Target, an Asp23/Gls24 family envelope stress response protein from Actinomycetes: MSSINPQPHLIDGVDVPGVAEAVRACPGVADLDEGLAGSVVSYLPGSRVPGVRVDAERVTVQIRAQWGVPVAELGRHVRAAVSPLVGGRTVDVVVSDIDTPASDGADSPGAG

Starting minibinder: MKLLYTVKLSLFYKKTGSKLSFTFNTTDEKEADRAFLIYFSIFQAARTEDYTSEISFILREEPQ

Modelled complex:
Amino acid sequence: MSSINPQPHLIDGVDVPGVAEAVRACPGVADLDEGLAGSVVSYLPGSRVPGVRVDAERVTVQIRAQWGVPVAELGRHVRAAVSPLVGGRTVDVVVSDIDTPASDGADSPGAG
Amino acid sequence: MKLLYTVKLSLFYKKTGSKLSFTFNTTDEKEADRAFLIYFSIFQAARTEDYTSEISFILREEPQ
Repeated sequence: MSSINPQPHLIDGVDVPGVAEAVRACPGVADLDEGLAGSVVSYLPGSRVPGVRVDAERVTVQIRAQWGVPVAELGRHVRAAVSPLVGGRTVDVVVSDIDTPASDGADSPGAG
Repeated sequence: MKLLYTVKLSLFYKKTGSKLSFTFNTTDEKEADRAFLIYFSIFQAARTEDYTSEISFILREEPQ
């Protein structure tokens, strides 16, 4: 008999898919980013949410930024969007890459 | 409320596993943006067959 989790989208009271959706909706966010090591990630029953991690005192979101957006400004906007969703935890915003125009396609020659 | 910015760059030489780490902390967002762009250019240049690298721009809220 398997265990049934009545709220499988929550980790410690945080709606993890809701956080991810709020992050992706912010202008200037290219996507959530788990990095090569996958250190910022949440595991849910039957799925995983890259770029979101819930800890006791904080939630960390990790993103790849769009080209041309100042990262400090982007970080402030993402923090503000996520902050209401985290049950009073602080929010760390980590930018670990910038999505350049060439990175959006396969082996494109060096367009700037 | 006060925002703190940290920019971290780590370089790993694959052949030996040696690691170099650089960290810059500031409360001034223009300084943080500038440091990130400098570190990001190094991050991109260091990604070769001999090296891996990691970069982070971290924004954290600290209550006053």

All structures and binding effects here are predicted by computation, not measured in a laboratory.

## Round 1

Binder F36 rests against target V71 and I98, and binder F57 against target V71, A72 and V95. What do F36E and F57I do?

Result: Predicted affinity falls. Both new residues reach target V71, E36 with a backbone hydrogen bond, but neither covers the other nonpolar partners. Lost hydrophobic contact probably outweighs that bond.

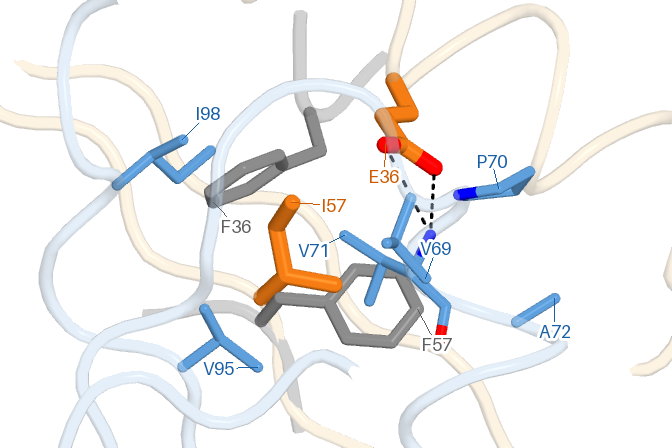
F57I and F36E near target V71, A72, V95 and I98, with old side chains gray, new ones orange and target residues blue. Here and below, any dashes link polar atoms that lie close in one sampled model; the discussion ignores those that don't recur across predictions.

## Round 2

Binder F40 touches target I98, while F57 lies over target V71, A72 and V95. How do F40D and F57R fare?

Result: The calculation strongly disfavors them and finds no reliable binding position. Burying charges against this nonpolar patch is probably costly.

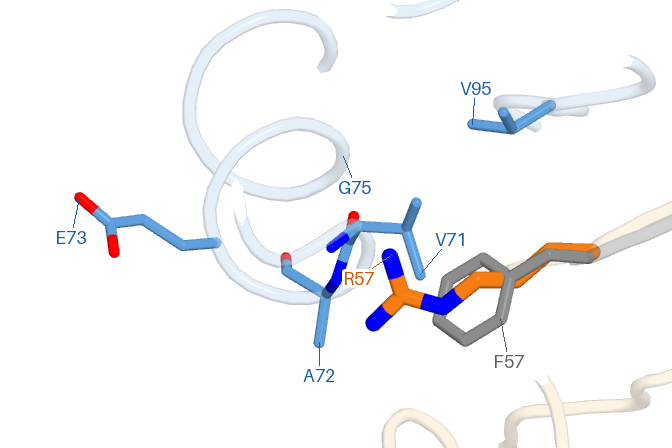
F57R overlaid on the earlier pose, near target V71, A72 and V95.

## Round 3

Binder F43 grazes target D97, R47 has no steady partner, F57 covers the nonpolar patch, and L59 touches target G75 and R76. What follows from F43T, R47V, F57T and L59K?

Result: Predicted binding is greatly reduced, and the binder's placement is uncertain. Threonine may cover too little, and lysine may be repelled by the target's arginines.

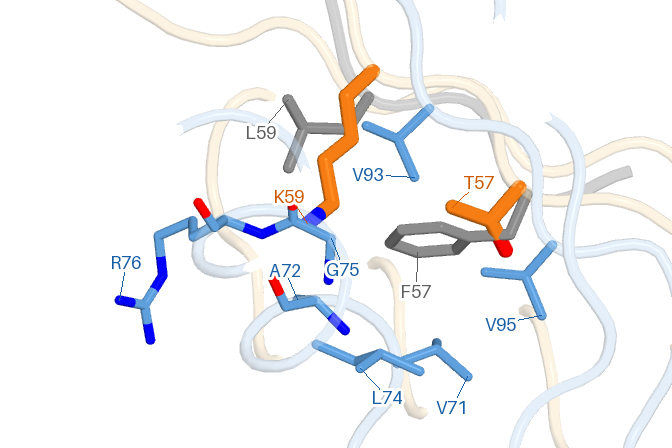
L59K and F57T overlaid on the earlier pose, near target V71, R76 and V95.

## Round 4

Binder F40 meets target I98, and F57 meets target V71, A72 and V95. What about F40H and F57Y?

Result: Predicted affinity falls sharply. Those contacts survive, and H40 adds target W67, so contacts alone do not explain it. More polar rings may suit this surface poorly.

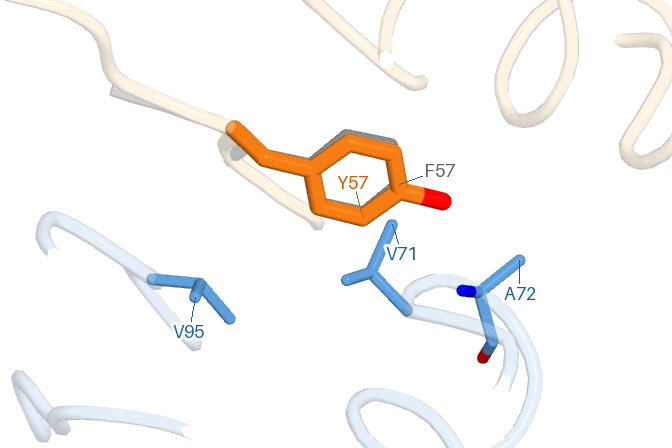
F57Y beside target V71, A72 and V95.

## Round 5

Binder Y5 touches target A72 and F36 touches target V71 and I98; F43 skims target D97, and I55 target V95 and S96. How do Y5W, F36M, F43L and I55V affect binding?

Result: The predicted effect is negative. W5 adds target R76 and M36 adds target V95, while L43 loses its faint contact. The cause is unclear, but more contacts need not mean a better fit.

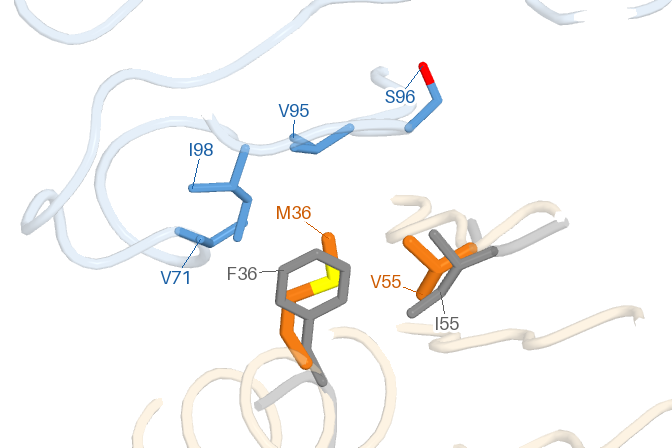
F36M and I55V near target V71, V95, S96 and I98.

## Round 6

Binder D33 hydrogen-bonds to the backbone of target V71 and A72, and F36 lies against target V71 and I98. What happens with D33F and F36L?

Result: The pair is predicted to diminish binding greatly, leaving no dependable pose. Phenylalanine cannot make aspartate's hydrogen bonds, which may anchor the binder's helix.

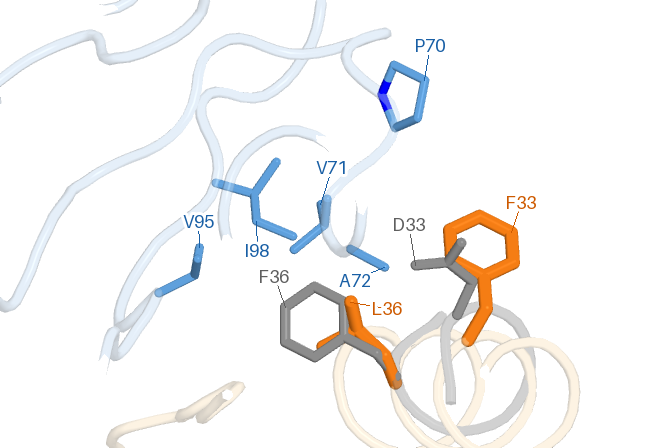
F36L and D33F near target P70, V71, A72 and I98.

## Round 7

Binder F36 contacts target V71 and I98, and L59 contacts target G75 and R76. Where do F36A and L59D lead?

Result: Predicted binding is reduced. D59 forms a salt bridge with target R79, but A36 only brushes target V71. The new charge pair may not repay the loss of the ring.

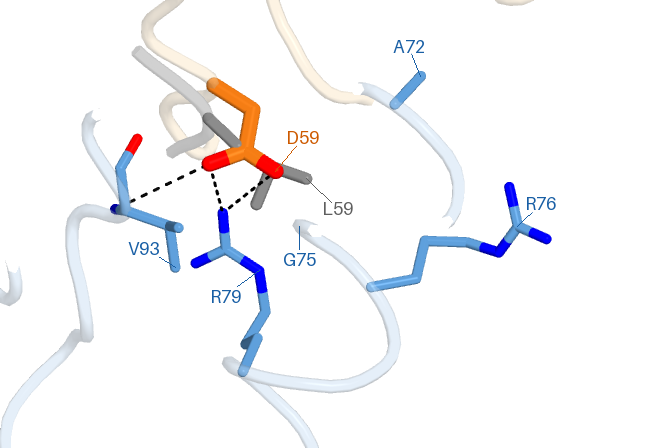
L59D among target G75, R76, R79 and V93.

## Round 8

Binder N25 has no steady partner, and S56 only brushes target V94 and V95. What do N25E and S56Q bring?

Result: Predicted affinity rises, and both edits enter the best design so far. E25 stays off the interface, while Q56 lies against target V94. Its longer side chain plausibly helps, though neither edit is tested alone.

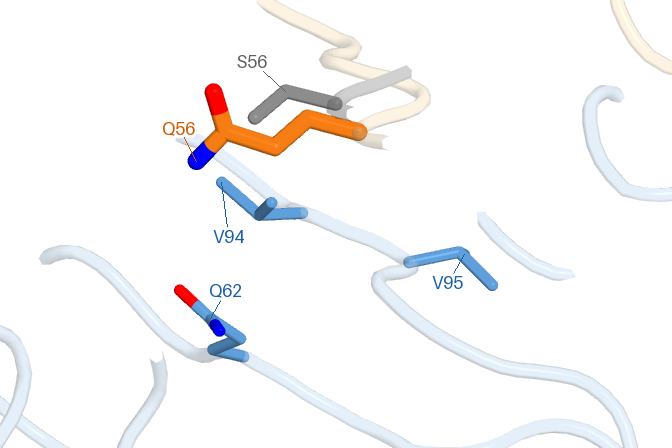
S56Q near target Q62, V94 and V95.

## Round 9

Binder F40 leans on target I98, and I55 lightly touches target V95 and S96. How does the design respond to F40N and I55V?

Result: The calculation disfavors the pair. V55 keeps its faint contacts, but N40 hardly reaches target I98. A small polar side chain probably leaves that residue poorly covered.

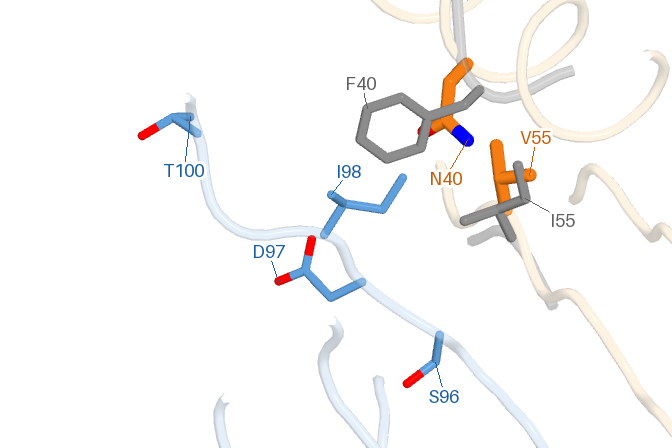
F40N and I55V near target S96, D97, I98 and T100.

## Round 10

Binder E29 and E61 form salt bridges with target R76 and R79, respectively, while F36 and F57 both touch target V71. What comes of E29K, F36Y, F57D and E61R?

Result: Predicted binding is much reduced. The binder takes a different pose, where none of the four has a steady contact. Charge repulsion and a disrupted hydrophobic core probably both contribute.

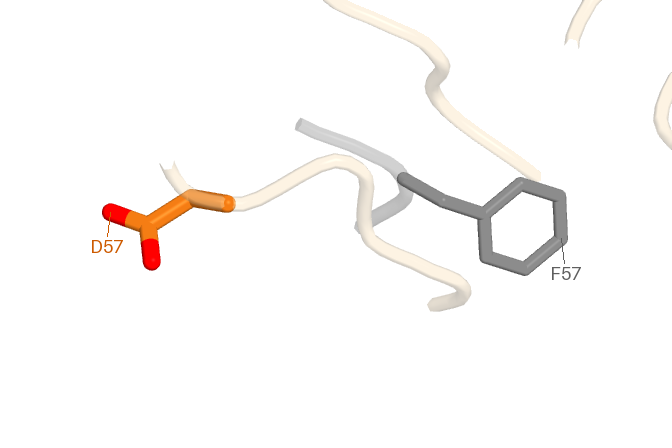
F57D with the old binder overlaid on the new pose, and no target residue near enough to draw.

## Round 11

Binder E29 pairs with target R76 and E61 with target R79; E54 touches target L36, and L59 target G75, R76 and R79. What is the effect of E29D, E54D, L59Q and E61P?

Result: They are predicted to boost binding, and all four join the best design so far. D29 keeps its salt bridge, D54 loosens from target L36, and P61 trades its salt bridge for contact with target T90. Q59 hydrogen-bonds to target R79 and the backbone of target A72 and R76. This network may drive the gain, but no edit is isolated.

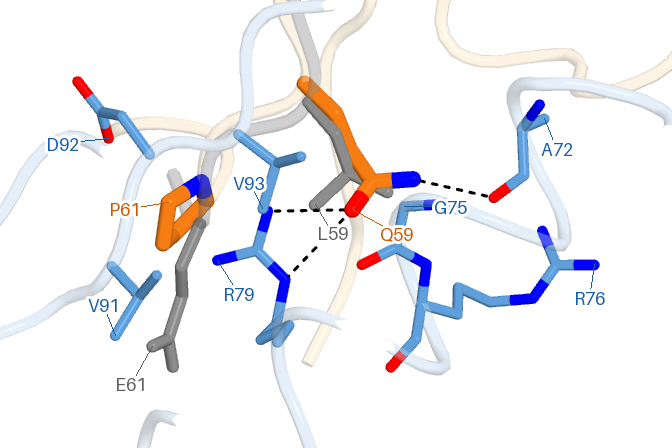
L59Q and E61P near target A72, R76, R79 and V93.

## Round 12

Binder L3 touches target R76 and R79, F36 covers target V71, V95 and I98, Q59 holds its hydrogen-bond network, and R60 meets target D92. How do L3F, F36N, Q59R and R60A perform?

Result: The predicted effect is strongly negative, with no trustworthy pose. R59 would crowd the target's arginines with positive charge, and N36 probably gives up hydrophobic contact.

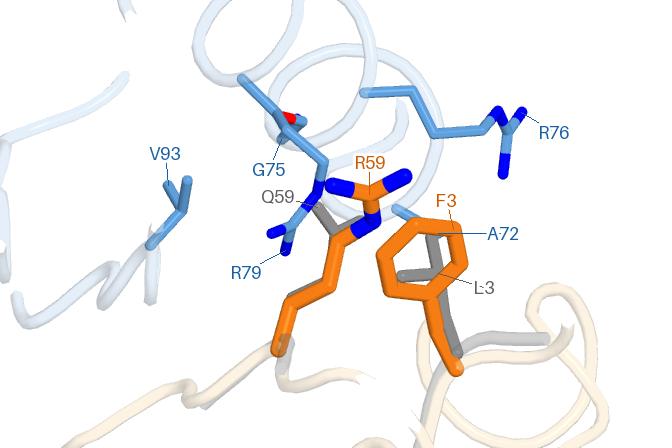
Q59R and L3F overlaid on the earlier pose, near target R76 and R79.

## Round 13

Binder Y5 touches target A72 and hydrogen-bonds to target R76, D29 pairs with that arginine, and Q56 and I58 flank target V94. What do Y5E, D29V, Q56R and I58F change?

Result: Predicted affinity falls steeply. R56 and F58 still touch target V94, and E5 replaces D29 as salt-bridge partner. However, Q59 loses hydrogen bonds to target R76 and R79, suggesting a disturbed polar network.

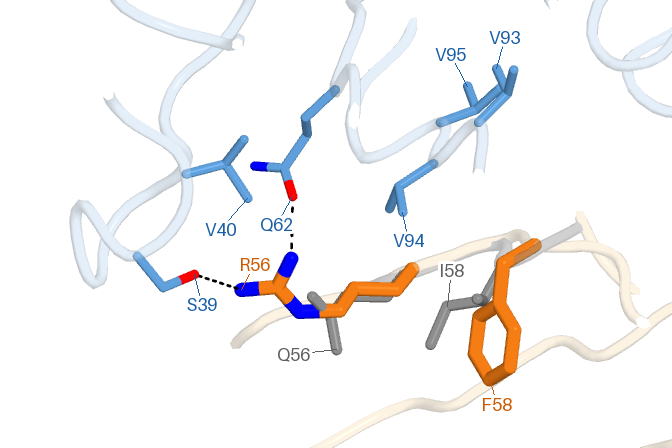
Q56R and I58F near target Q62 and V94.

## Round 14

Binder I55 skims target V95 and S96, F57 covers the nonpolar patch, R60 touches target D92, and P61 touches target T90. What about I55L, F57Q, R60G and P61V?

Result: The set is heavily disfavored by the calculation. Q57 keeps its backbone bond to target V95, but its side chain meets only target V71, while G60 and V61 make faint contact. Strand pairing alone seems insufficient.

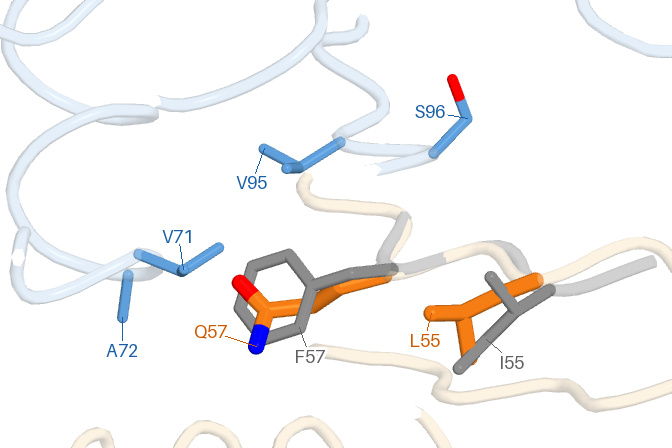
F57Q and I55L near target V71, A72, V95 and S96.

## Round 15

Binder M1 grazes target R79, and L3 rests along target R76 and R79. How do M1L and L3V turn out?

Result: Predicted binding is reduced. L1 has no steady partner, V3 scarcely reaches target R79, and binder Y5 loses its hydrogen bond to target R76. Valine may be too short to cover the arginines' hydrocarbon stems.

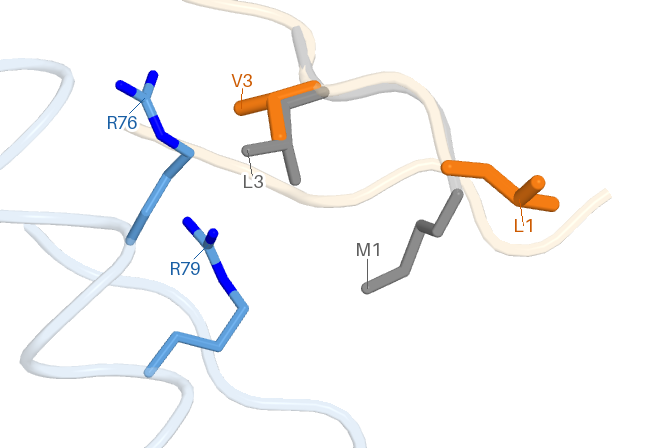
L3V and M1L beside target R76 and R79.

## Round 16

Binder T52 brushes target L36, and I55 brushes target V95 and S96. What results from T52I and I55L?

Result: Predicted binding is improved, and both edits pass into the best design so far. I52 settles against target L36, while L55's contacts remain faint. The added hydrophobic contact is the likelier cause, though T52I is not tested separately.

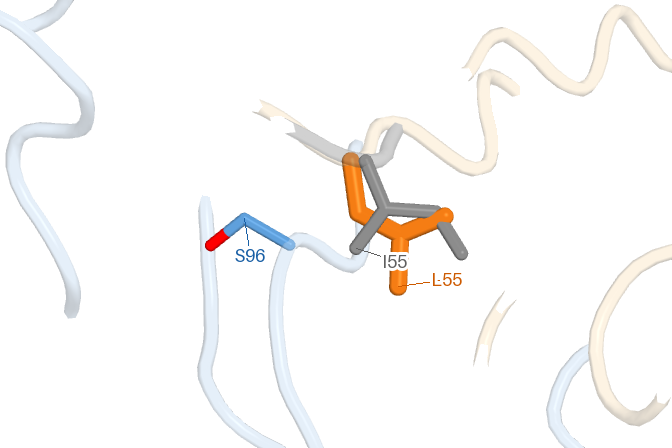
I55L beside target S96.

## Round 17

Binder L3 touches target R76 and R79, D33 bonds to the backbone of target V71 and A72, F43 skims target S96 and D97, and F57 covers the nonpolar patch. What do L3R, D33N, F43Y and F57S do?

Result: Predicted affinity falls drastically, and no convincing pose emerges. Serine probably leaves the patch uncovered, while R3 would face like charges.

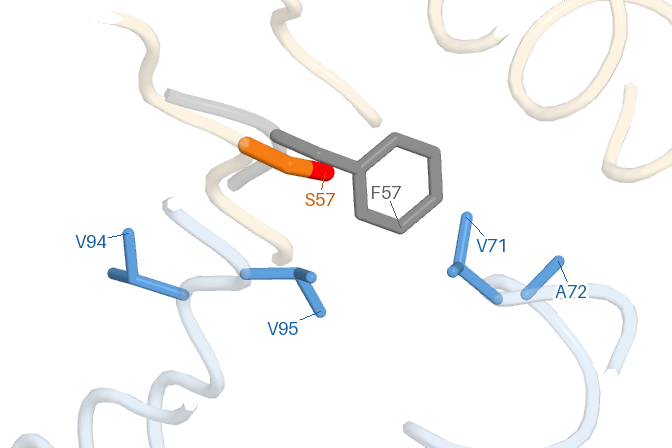
F57S overlaid on the earlier pose, near target V71, A72 and V95.

## What the predictions favor

The overall best design comes from round 16 and carries N25E, E29D, T52I, E54D, I55L, S56Q, L59Q and E61P. Its modelled interface is confident, and its predicted binding is far better than the starting design's.

Final sequence: MKLLYTVKLSLFYKKTGSKLSFTFETTDDKEADRAFLIYFSIFQAARTEDYISDLQFIQRPEPQ

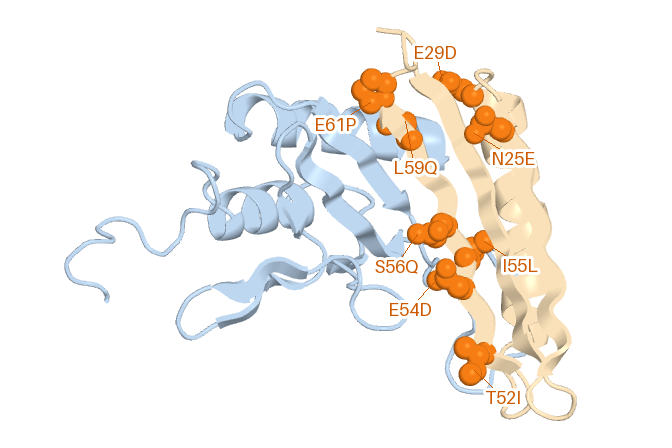
The final complex, with the target pale blue, the binder pale orange and side chains that differ from the start as orange spheres.

The predictions favor a binder strand that pairs, through the backbone of positions 57 and 59, with target V95 and V93. Binder F36, F40 and F57 cover the nonpolar surface around target V71, V95 and I98. Every variant replacing one of these phenylalanines is disfavored, though always alongside other edits.

Around this core, the calculation favors binder D33 for bonding to the backbone of target V71 and A72, an acid at 29 facing target R76, and a neutral amide at 59 reaching target R79. Binder L3 and Y5 support that region. At the edges, binder Q56 and I58 suit target V94, and a hydrophobic residue at 52 suits target L36.

The predictions argue against shrinking the core's rings or making them polar, removing D33's charge, and placing positive side chains opposite target R76 and R79.